A binder for this RxLR effector protein from Phytophthora faces a mixed surface: mostly helical, with aliphatic and aromatic side chains lying among polar and charged ones. Covering it means displacing water from both kinds of chemistry. The candidate is an 83-residue minibinder. All structures and outcomes here come from computation, and none has been measured in an experiment.

Target sequence: MPIGKNDFIESKMVVKLFTSRNFKVWSNYATELNKKDPETAMFAALKDVFGEKNVATMIVLGKDSWSSNSVAKKLETAQFKSWYERGQRPDDVLKNMLGVNIREIKMYPREMKIWEDYTRYDLKRKIKY

Starting binder, the first running best: MKKISVKEALKLVEKIAKSKDDDEKIELAEEIAASEDLEVLKAAIKRLKELRGNSFAYKTALFILKKYLKRVIMELKEEKKEQ

Predicted starting complex, target first:
Amino acid sequence: MPIGKNDFIESKMVVKLFTSRNFKVWSNYATELNKKDPETAMFAALKDVFGEKNVATMIVLGKDSWSSNSVAKKLETAQFKSWYERGQRPDDVLKNMLGVNIREIKMYPREMKIWEDYTRYDLKRKIKY
Amino acid sequence: MKKISVKEALKLVEKIAKSKDDDEKIELAEEIAASEDLEVLKAAIKRLKELRGNSFAYKTALFILKKYLKRVIMELKEEKKEQ
């Protein structure tokens, strides 16, 4: 996914959001009310306000900082679940959402990592012997 | 835990919309959220939606207020259960 050359999403703002007191309070509250799957509720709320593509960008940026990495990884898992439940295959995500041709994937290490991680997620959810 | 009126909150929302400082937008949203007042939060969110800001910082401000509103609503529901 191209994060745009004039991307209005700054990594410091993402880190600030994910590590802010308000977000932490909300995260703890979501966990109390959604003990089975609080991360899906958190992801859905972010998607509602920011849109799915922006949330994907926020997750990537948040994973690059030690202070926000844990939150970003939880949201990443929720995003993977959302893709999986909508029937998005790893190659569909790579091509259609991330905009990367598989033949050129080595030129896009960030997108390659997303694709690899989602592929692993997808395989774990299918029964395979 | 700052007490502010709806009128004061709406003035802060106008500043969020006009500001070119992304950090200021977030700080103003947190100032409104600190009120933890149901009517203040509802009014601020409604106004932010009416002004339709589209920057990331503006959307972050909106997200902050919406999450505080949800928490305030749930806390009020818990208080009712104890009656």

The first mutant changes binder Phe56 to Tyr, in helix 4. The phenylalanine rests against target Ile9, Met13, Val14, Phe50 and Met58. In terms of predicted binding, the edit is a large step backward. The mutant cannot be placed reliably on the target, so its contacts are unknown, but a hydroxyl is probably costly to bury among these nonpolar groups. Phe56 stays.

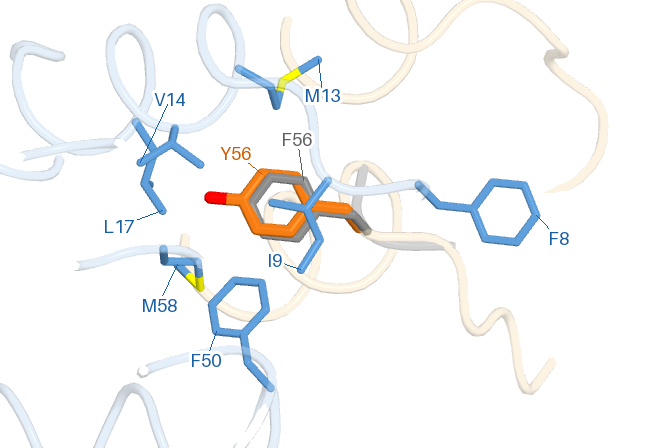
Phe56 to Tyr overlaid on the earlier design's pose, with the old side chain gray, the new one orange, and target residues including Ile9, Met13 and Phe50 blue. Only one of the repeated predictions is pictured each time, with dashes for its possible hydrogen bonds; only those that persist from model to model count as bonds in the text.

Binder Lys67 to Ile replaces a helix 4 lysine lying against target Trp26. The edit sharply raises predicted affinity. Isoleucine touches target Asn22 as well as Trp26, and binder Tyr68 gains a hydrogen bond to that asparagine. A branched hydrocarbon likely covers the indole without the cost of desolvating a charge. This mutant becomes the running best.

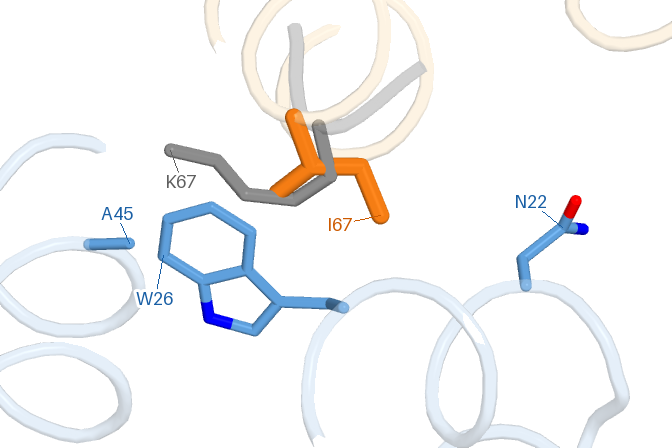
Lys67 to Ile, with target Asn22, Trp26 and Ala45.

One turn along, binder Arg71 to Ile replaces a residue that touches target Val25. Following the edit, the modelled complex is more stable. Isoleucine meets target Trp26 and Tyr29, whose rings plausibly suit a compact nonpolar neighbour. The edit is carried forward.

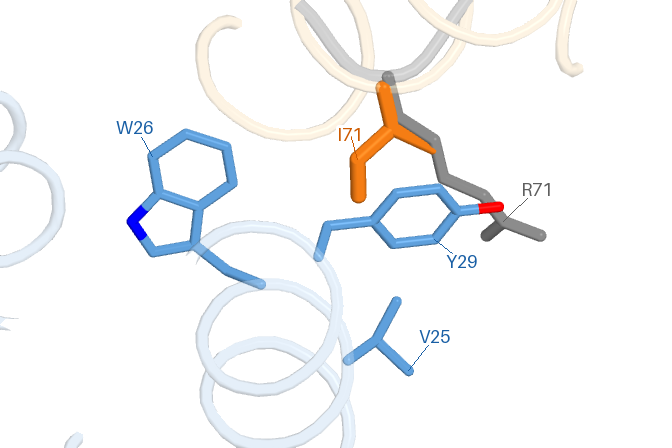
Arg71 to Ile, with target Val25, Trp26 and Tyr29.

Binder Tyr68 to Gln exchanges a side chain that both leans on target Asn22 and hydrogen bonds to it. The model suggests that this leaves affinity higher than before. Glutamine keeps the hydrogen bond, and binder Ile26 and Ala57 gain contact with target Met13. Binder Asp23 loses its salt bridge to target Lys16 and nears target Glu10, while binder Glu30 loses a hydrogen bond to target Asn22. Shedding the bulky ring may let the binder settle more favorably. Gln68 joins the running best.

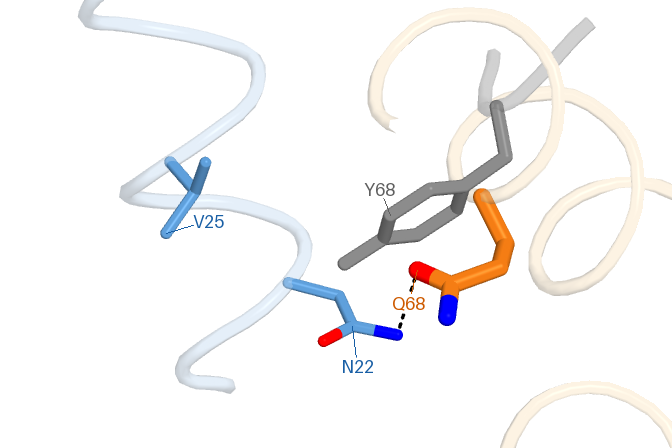
Tyr68 to Gln, with target Asn22 and Val25.

Binder Ile71 to Arg restores the starting residue where isoleucine now touches target Asn22, Val25, Trp26 and Tyr29. The binder is expected to bind much worse. Arginine reaches only Val25 and Tyr29, and binder Leu62 leaves target Val49. Losing nonpolar cover over Trp26 is a likely cause. Ile71 is retained.

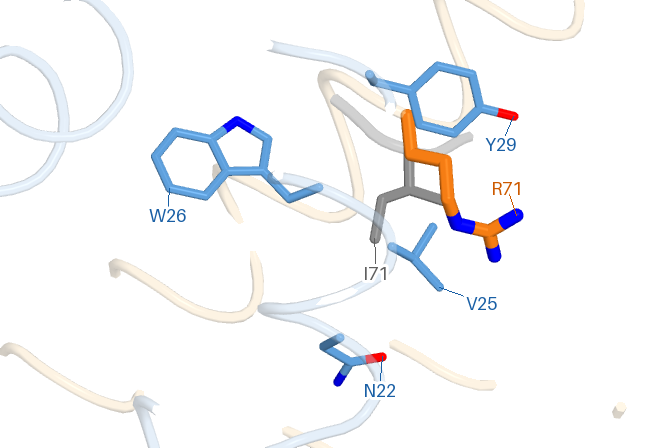
Ile71 to Arg, with target Asn22, Val25, Trp26 and Tyr29.

In helix 2, binder Asp22 to Asn neutralizes a residue that only grazes target Met13. For predicted binding, this is neither a gain nor a loss. The amide hydrogen bonds to target Glu10, perhaps merely replacing a bond to water. The edit is not kept.

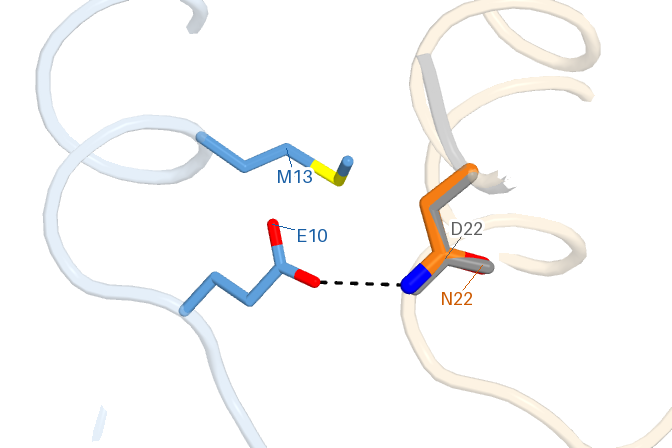
Binder Asp22 to Asn, with target Glu10 and Met13.

Binder Phe63 to Ile shrinks a helix 4 residue surrounded by target Leu17, Phe23, Trp26, Ala45, Leu46, Val49 and Phe50. The edit lowers computed affinity. Isoleucine no longer reaches Phe23, Trp26 or Ala45, suggesting that this pocket needs the size and flat face of a ring as well as hydrophobicity. Phe63 remains.

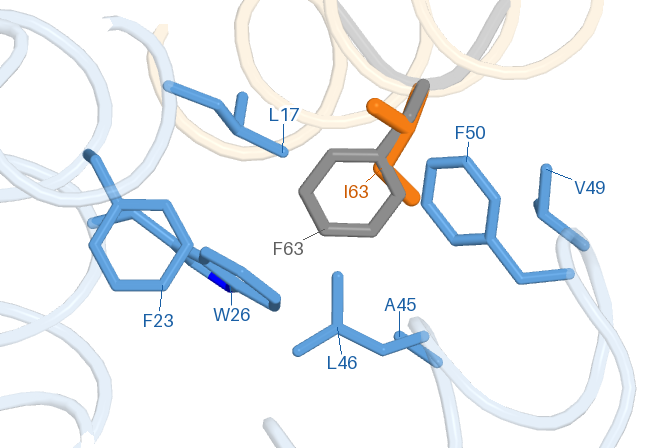
Phe63 to Ile, with target residues including Leu17, Phe23, Trp26 and Phe50.

Binder Phe56 to Glu replaces the ring that contacts target Ile9, Met13, Val14, Phe50 and Met58. Afterward, the modelled complex is far less stable. Glutamate touches target Ile9, Glu10 and Met13 and hydrogen bonds to the Glu10 backbone, but abandons Val14, Phe50 and Met58. As with tyrosine, a polar group seems ill suited to this greasy patch. The running best stands.

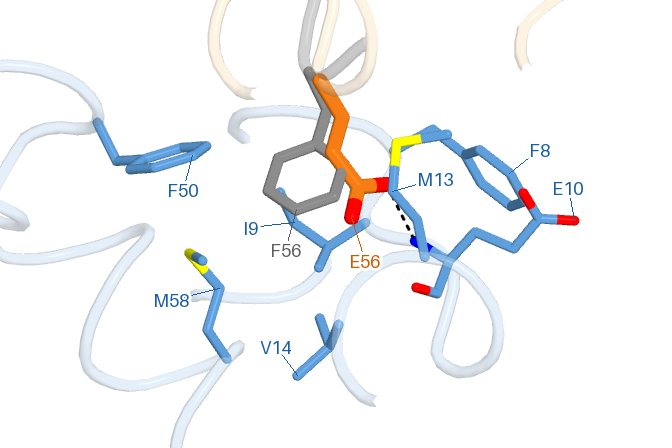
Phe56 to Glu, with target residues including Ile9, Glu10, Met13 and Phe50.

Binder Glu30 to Ala trims a helix 2 side chain that brushes target Lys16. The model leaves affinity about where it was. Alanine has no lasting contact, and the hydrogen bond from binder Gln68 to target Asn22 disappears, which suggests that this bond contributes little. The edit is set aside.

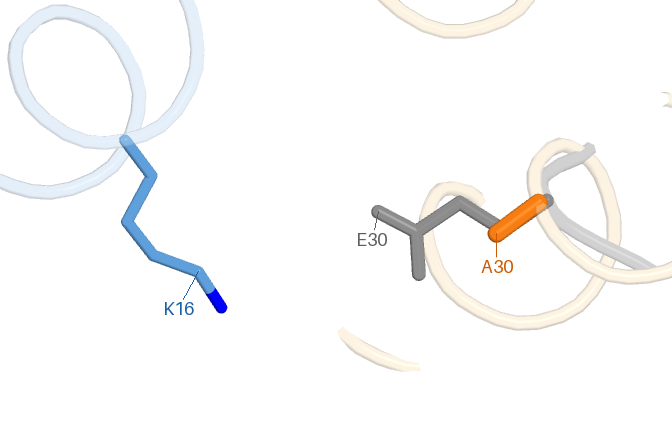
Glu30 to Ala, with target Lys16.

Binder Ile71 to Trp enlarges the residue set among target Asn22, Val25, Trp26 and Tyr29. This mutant is predicted to bind far worse. Tryptophan touches only Val25, and binder Leu62 and Gln68 lose their links to target Val49 and Asn22. The indole is probably too bulky to sit where isoleucine does, and Ile71 stays.

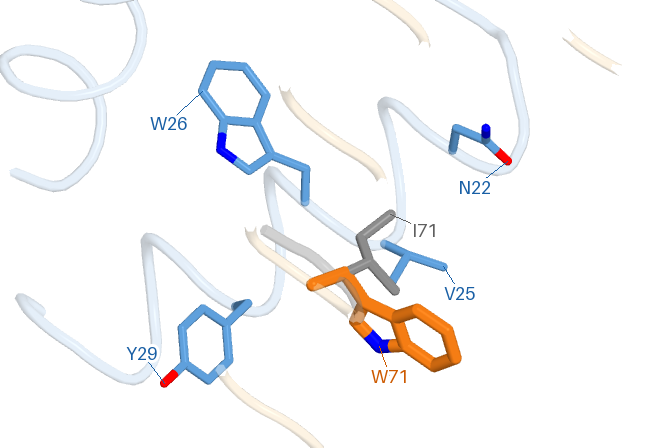
Ile71 to Trp, with target Asn22, Val25, Trp26 and Tyr29.

Binder Glu78 to Tyr alters a helix 4 residue that rests on target Tyr29, near the like charge of target Glu32. In predicted binding, it is level with the running best. Tyrosine finds no stable partner, while binder Glu75 takes up contact with Tyr29, possibly compensating. The edit is dropped.

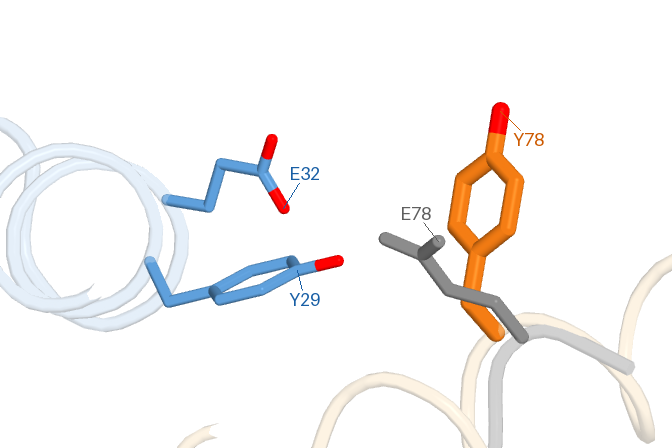
Glu78 to Tyr, with target Tyr29 and Glu32.

Binder Asp22 to Glu lengthens the acid that skims target Met13. This keeps computed affinity essentially unchanged. Glutamate makes the same faint contact, so the extra reach apparently adds nothing. Asp22 stays.

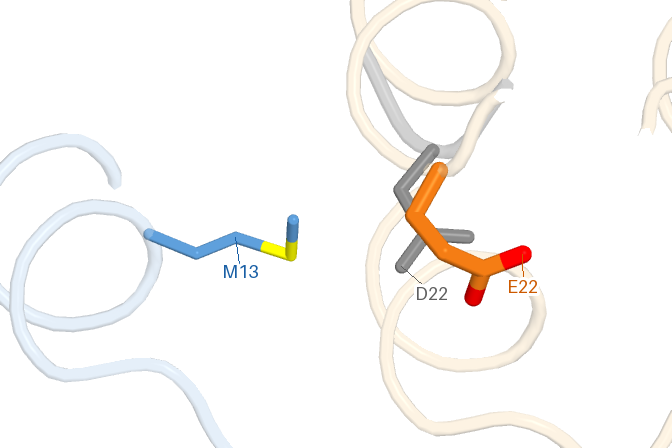
Binder Asp22 to Glu, with target Met13.

Binder Lys70 to Arg swaps a helix 4 residue lying on target Trp26. Following the edit, the modelled complex is about equally stable. Arginine lies on the same ring, and either long cationic side chain seems adequate. Lys70 is retained.

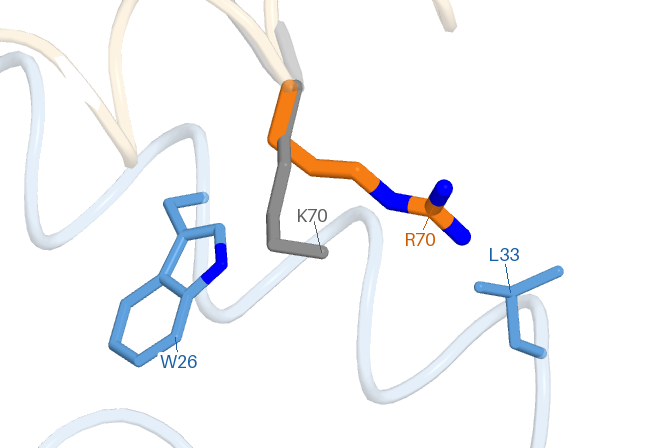
Lys70 to Arg, with target Trp26 and Leu33.

Binder Ser55 to Asp adds charge at a loop position with no persistent target contact. The model suggests that affinity is much as before. Aspartate also stays unengaged, which probably explains the result. The edit is not carried forward.

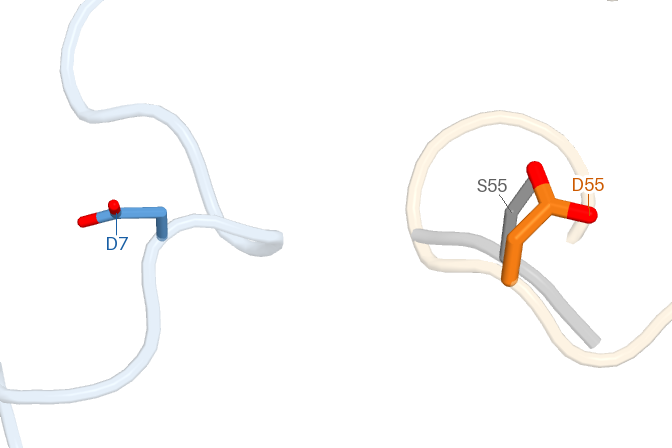
Ser55 to Asp, with target Asp7.

Binder Asp22 to His places an imidazole where the acid scarcely meets target Met13. The mutant is expected to bind no differently. Histidine hydrogen bonds to target Glu10, as asparagine does, and this peripheral bond again seems worth little. The running best is unchanged.

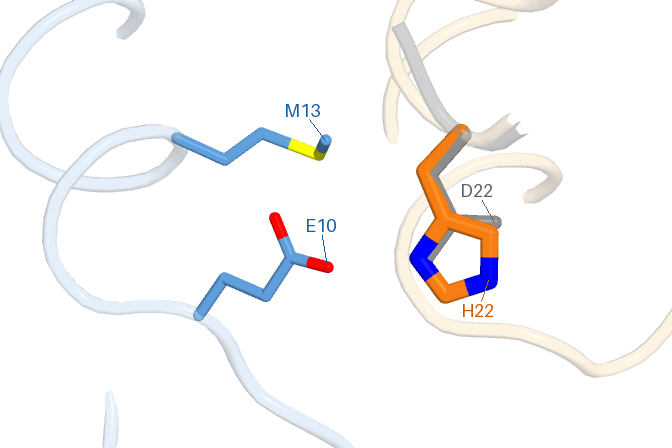
Binder Asp22 to His, with target Glu10 and Met13.

Binder Gln68 to Ser shortens the hydrogen-bonding partner of target Asn22. In terms of predicted binding, nothing much is gained or lost. Serine makes the bond too, consistent with the earlier gain coming from removal of the tyrosine ring. Gln68 remains.

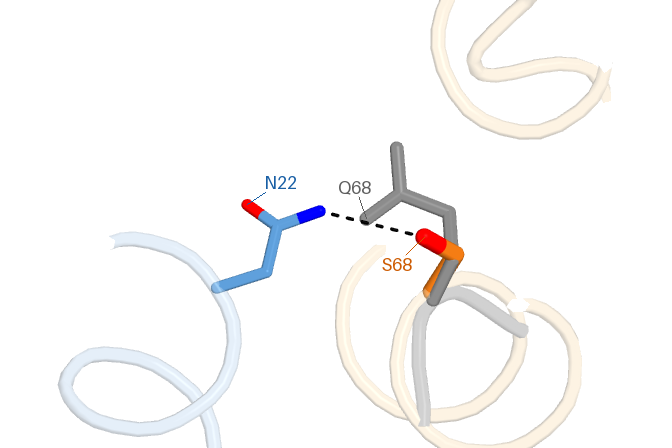
Gln68 to Ser, with target Asn22.

Binder Asp23 to Glu extends a helix 2 acid that pairs with target Lys12 and lies near target Glu10. The edit keeps predicted affinity about the same. Glutamate holds no regular contact, so the lost attraction and the lost repulsion may cancel. Asp23 stays.

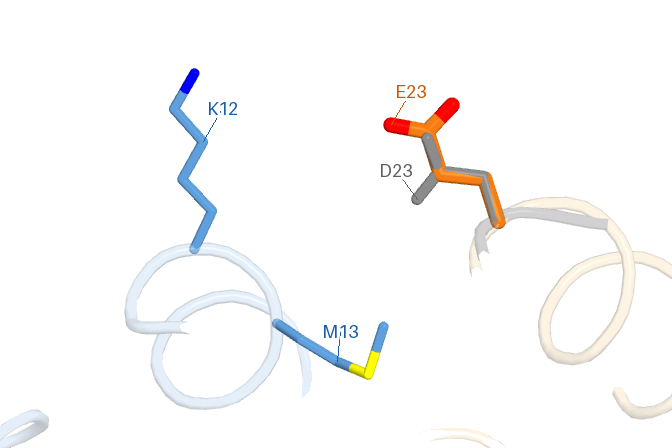
Asp23 to Glu, with target Lys12 and Met13.

Binder Glu78 to Lys reverses the charge of the residue touching target Tyr29 near target Glu32. With this edit, the computed complex is about as stable as before. Lysine keeps the Tyr29 contact and forms a salt bridge with Glu32, perhaps too exposed to water to matter. The edit is not adopted.

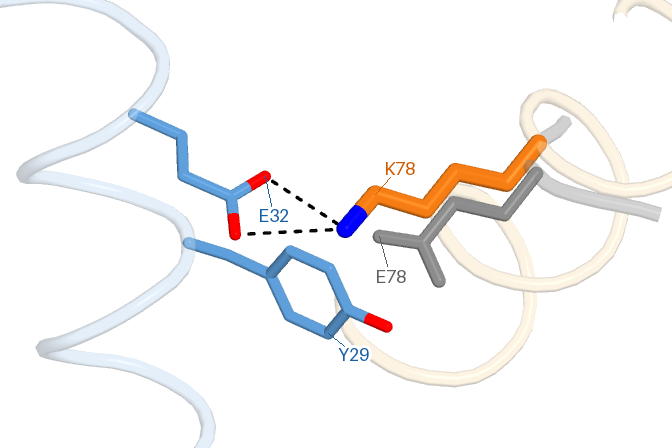
Glu78 to Lys, with target Tyr29 and Glu32.

The best design overall combines Lys67 to Ile, Tyr68 to Gln and Arg71 to Ile. It is predicted to bind far better than the start, and its interface is modelled with confidence.

Final sequence: MKKISVKEALKLVEKIAKSKDDDEKIELAEEIAASEDLEVLKAAIKRLKELRGNSFAYKTALFILKIQLKIVIMELKEEKKEQ

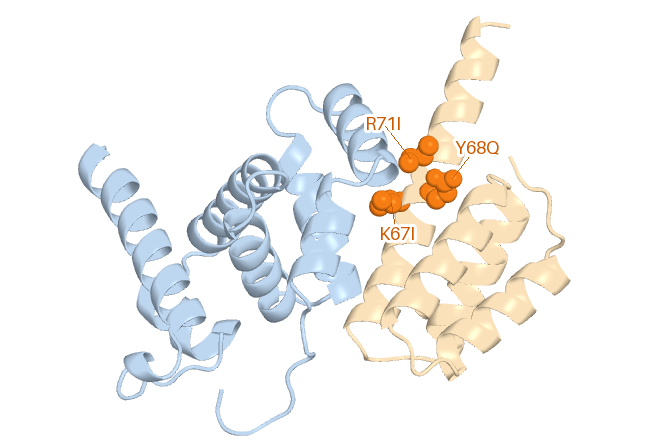
The whole final complex, with the target pale blue, the binder pale orange, and side chains that differ from the start as orange spheres.

The predictions favor a binder that lays a closely fitted nonpolar face of helix 4 across this target. Binder Phe56 covers the patch around target Met13 and Phe50, and binder Phe63 fills the pocket lined by target Leu17, Phe23, Trp26 and Val49. Binder positions 67 and 71 do best with compact, branched hydrocarbon against target Trp26 and its neighbours, while position 68 suits a modest polar residue such as glutamine or serine.

The models disfavor a hydroxyl or acid at binder position 56, a smaller aliphatic residue at 63, lysine at 67, tyrosine at 68, and arginine or tryptophan at 71. The edits tried at binder positions 22, 23, 30, 55, 70 and 78 make little predicted difference, even when they add a hydrogen bond or salt bridge, so the fit of the nonpolar core comes first.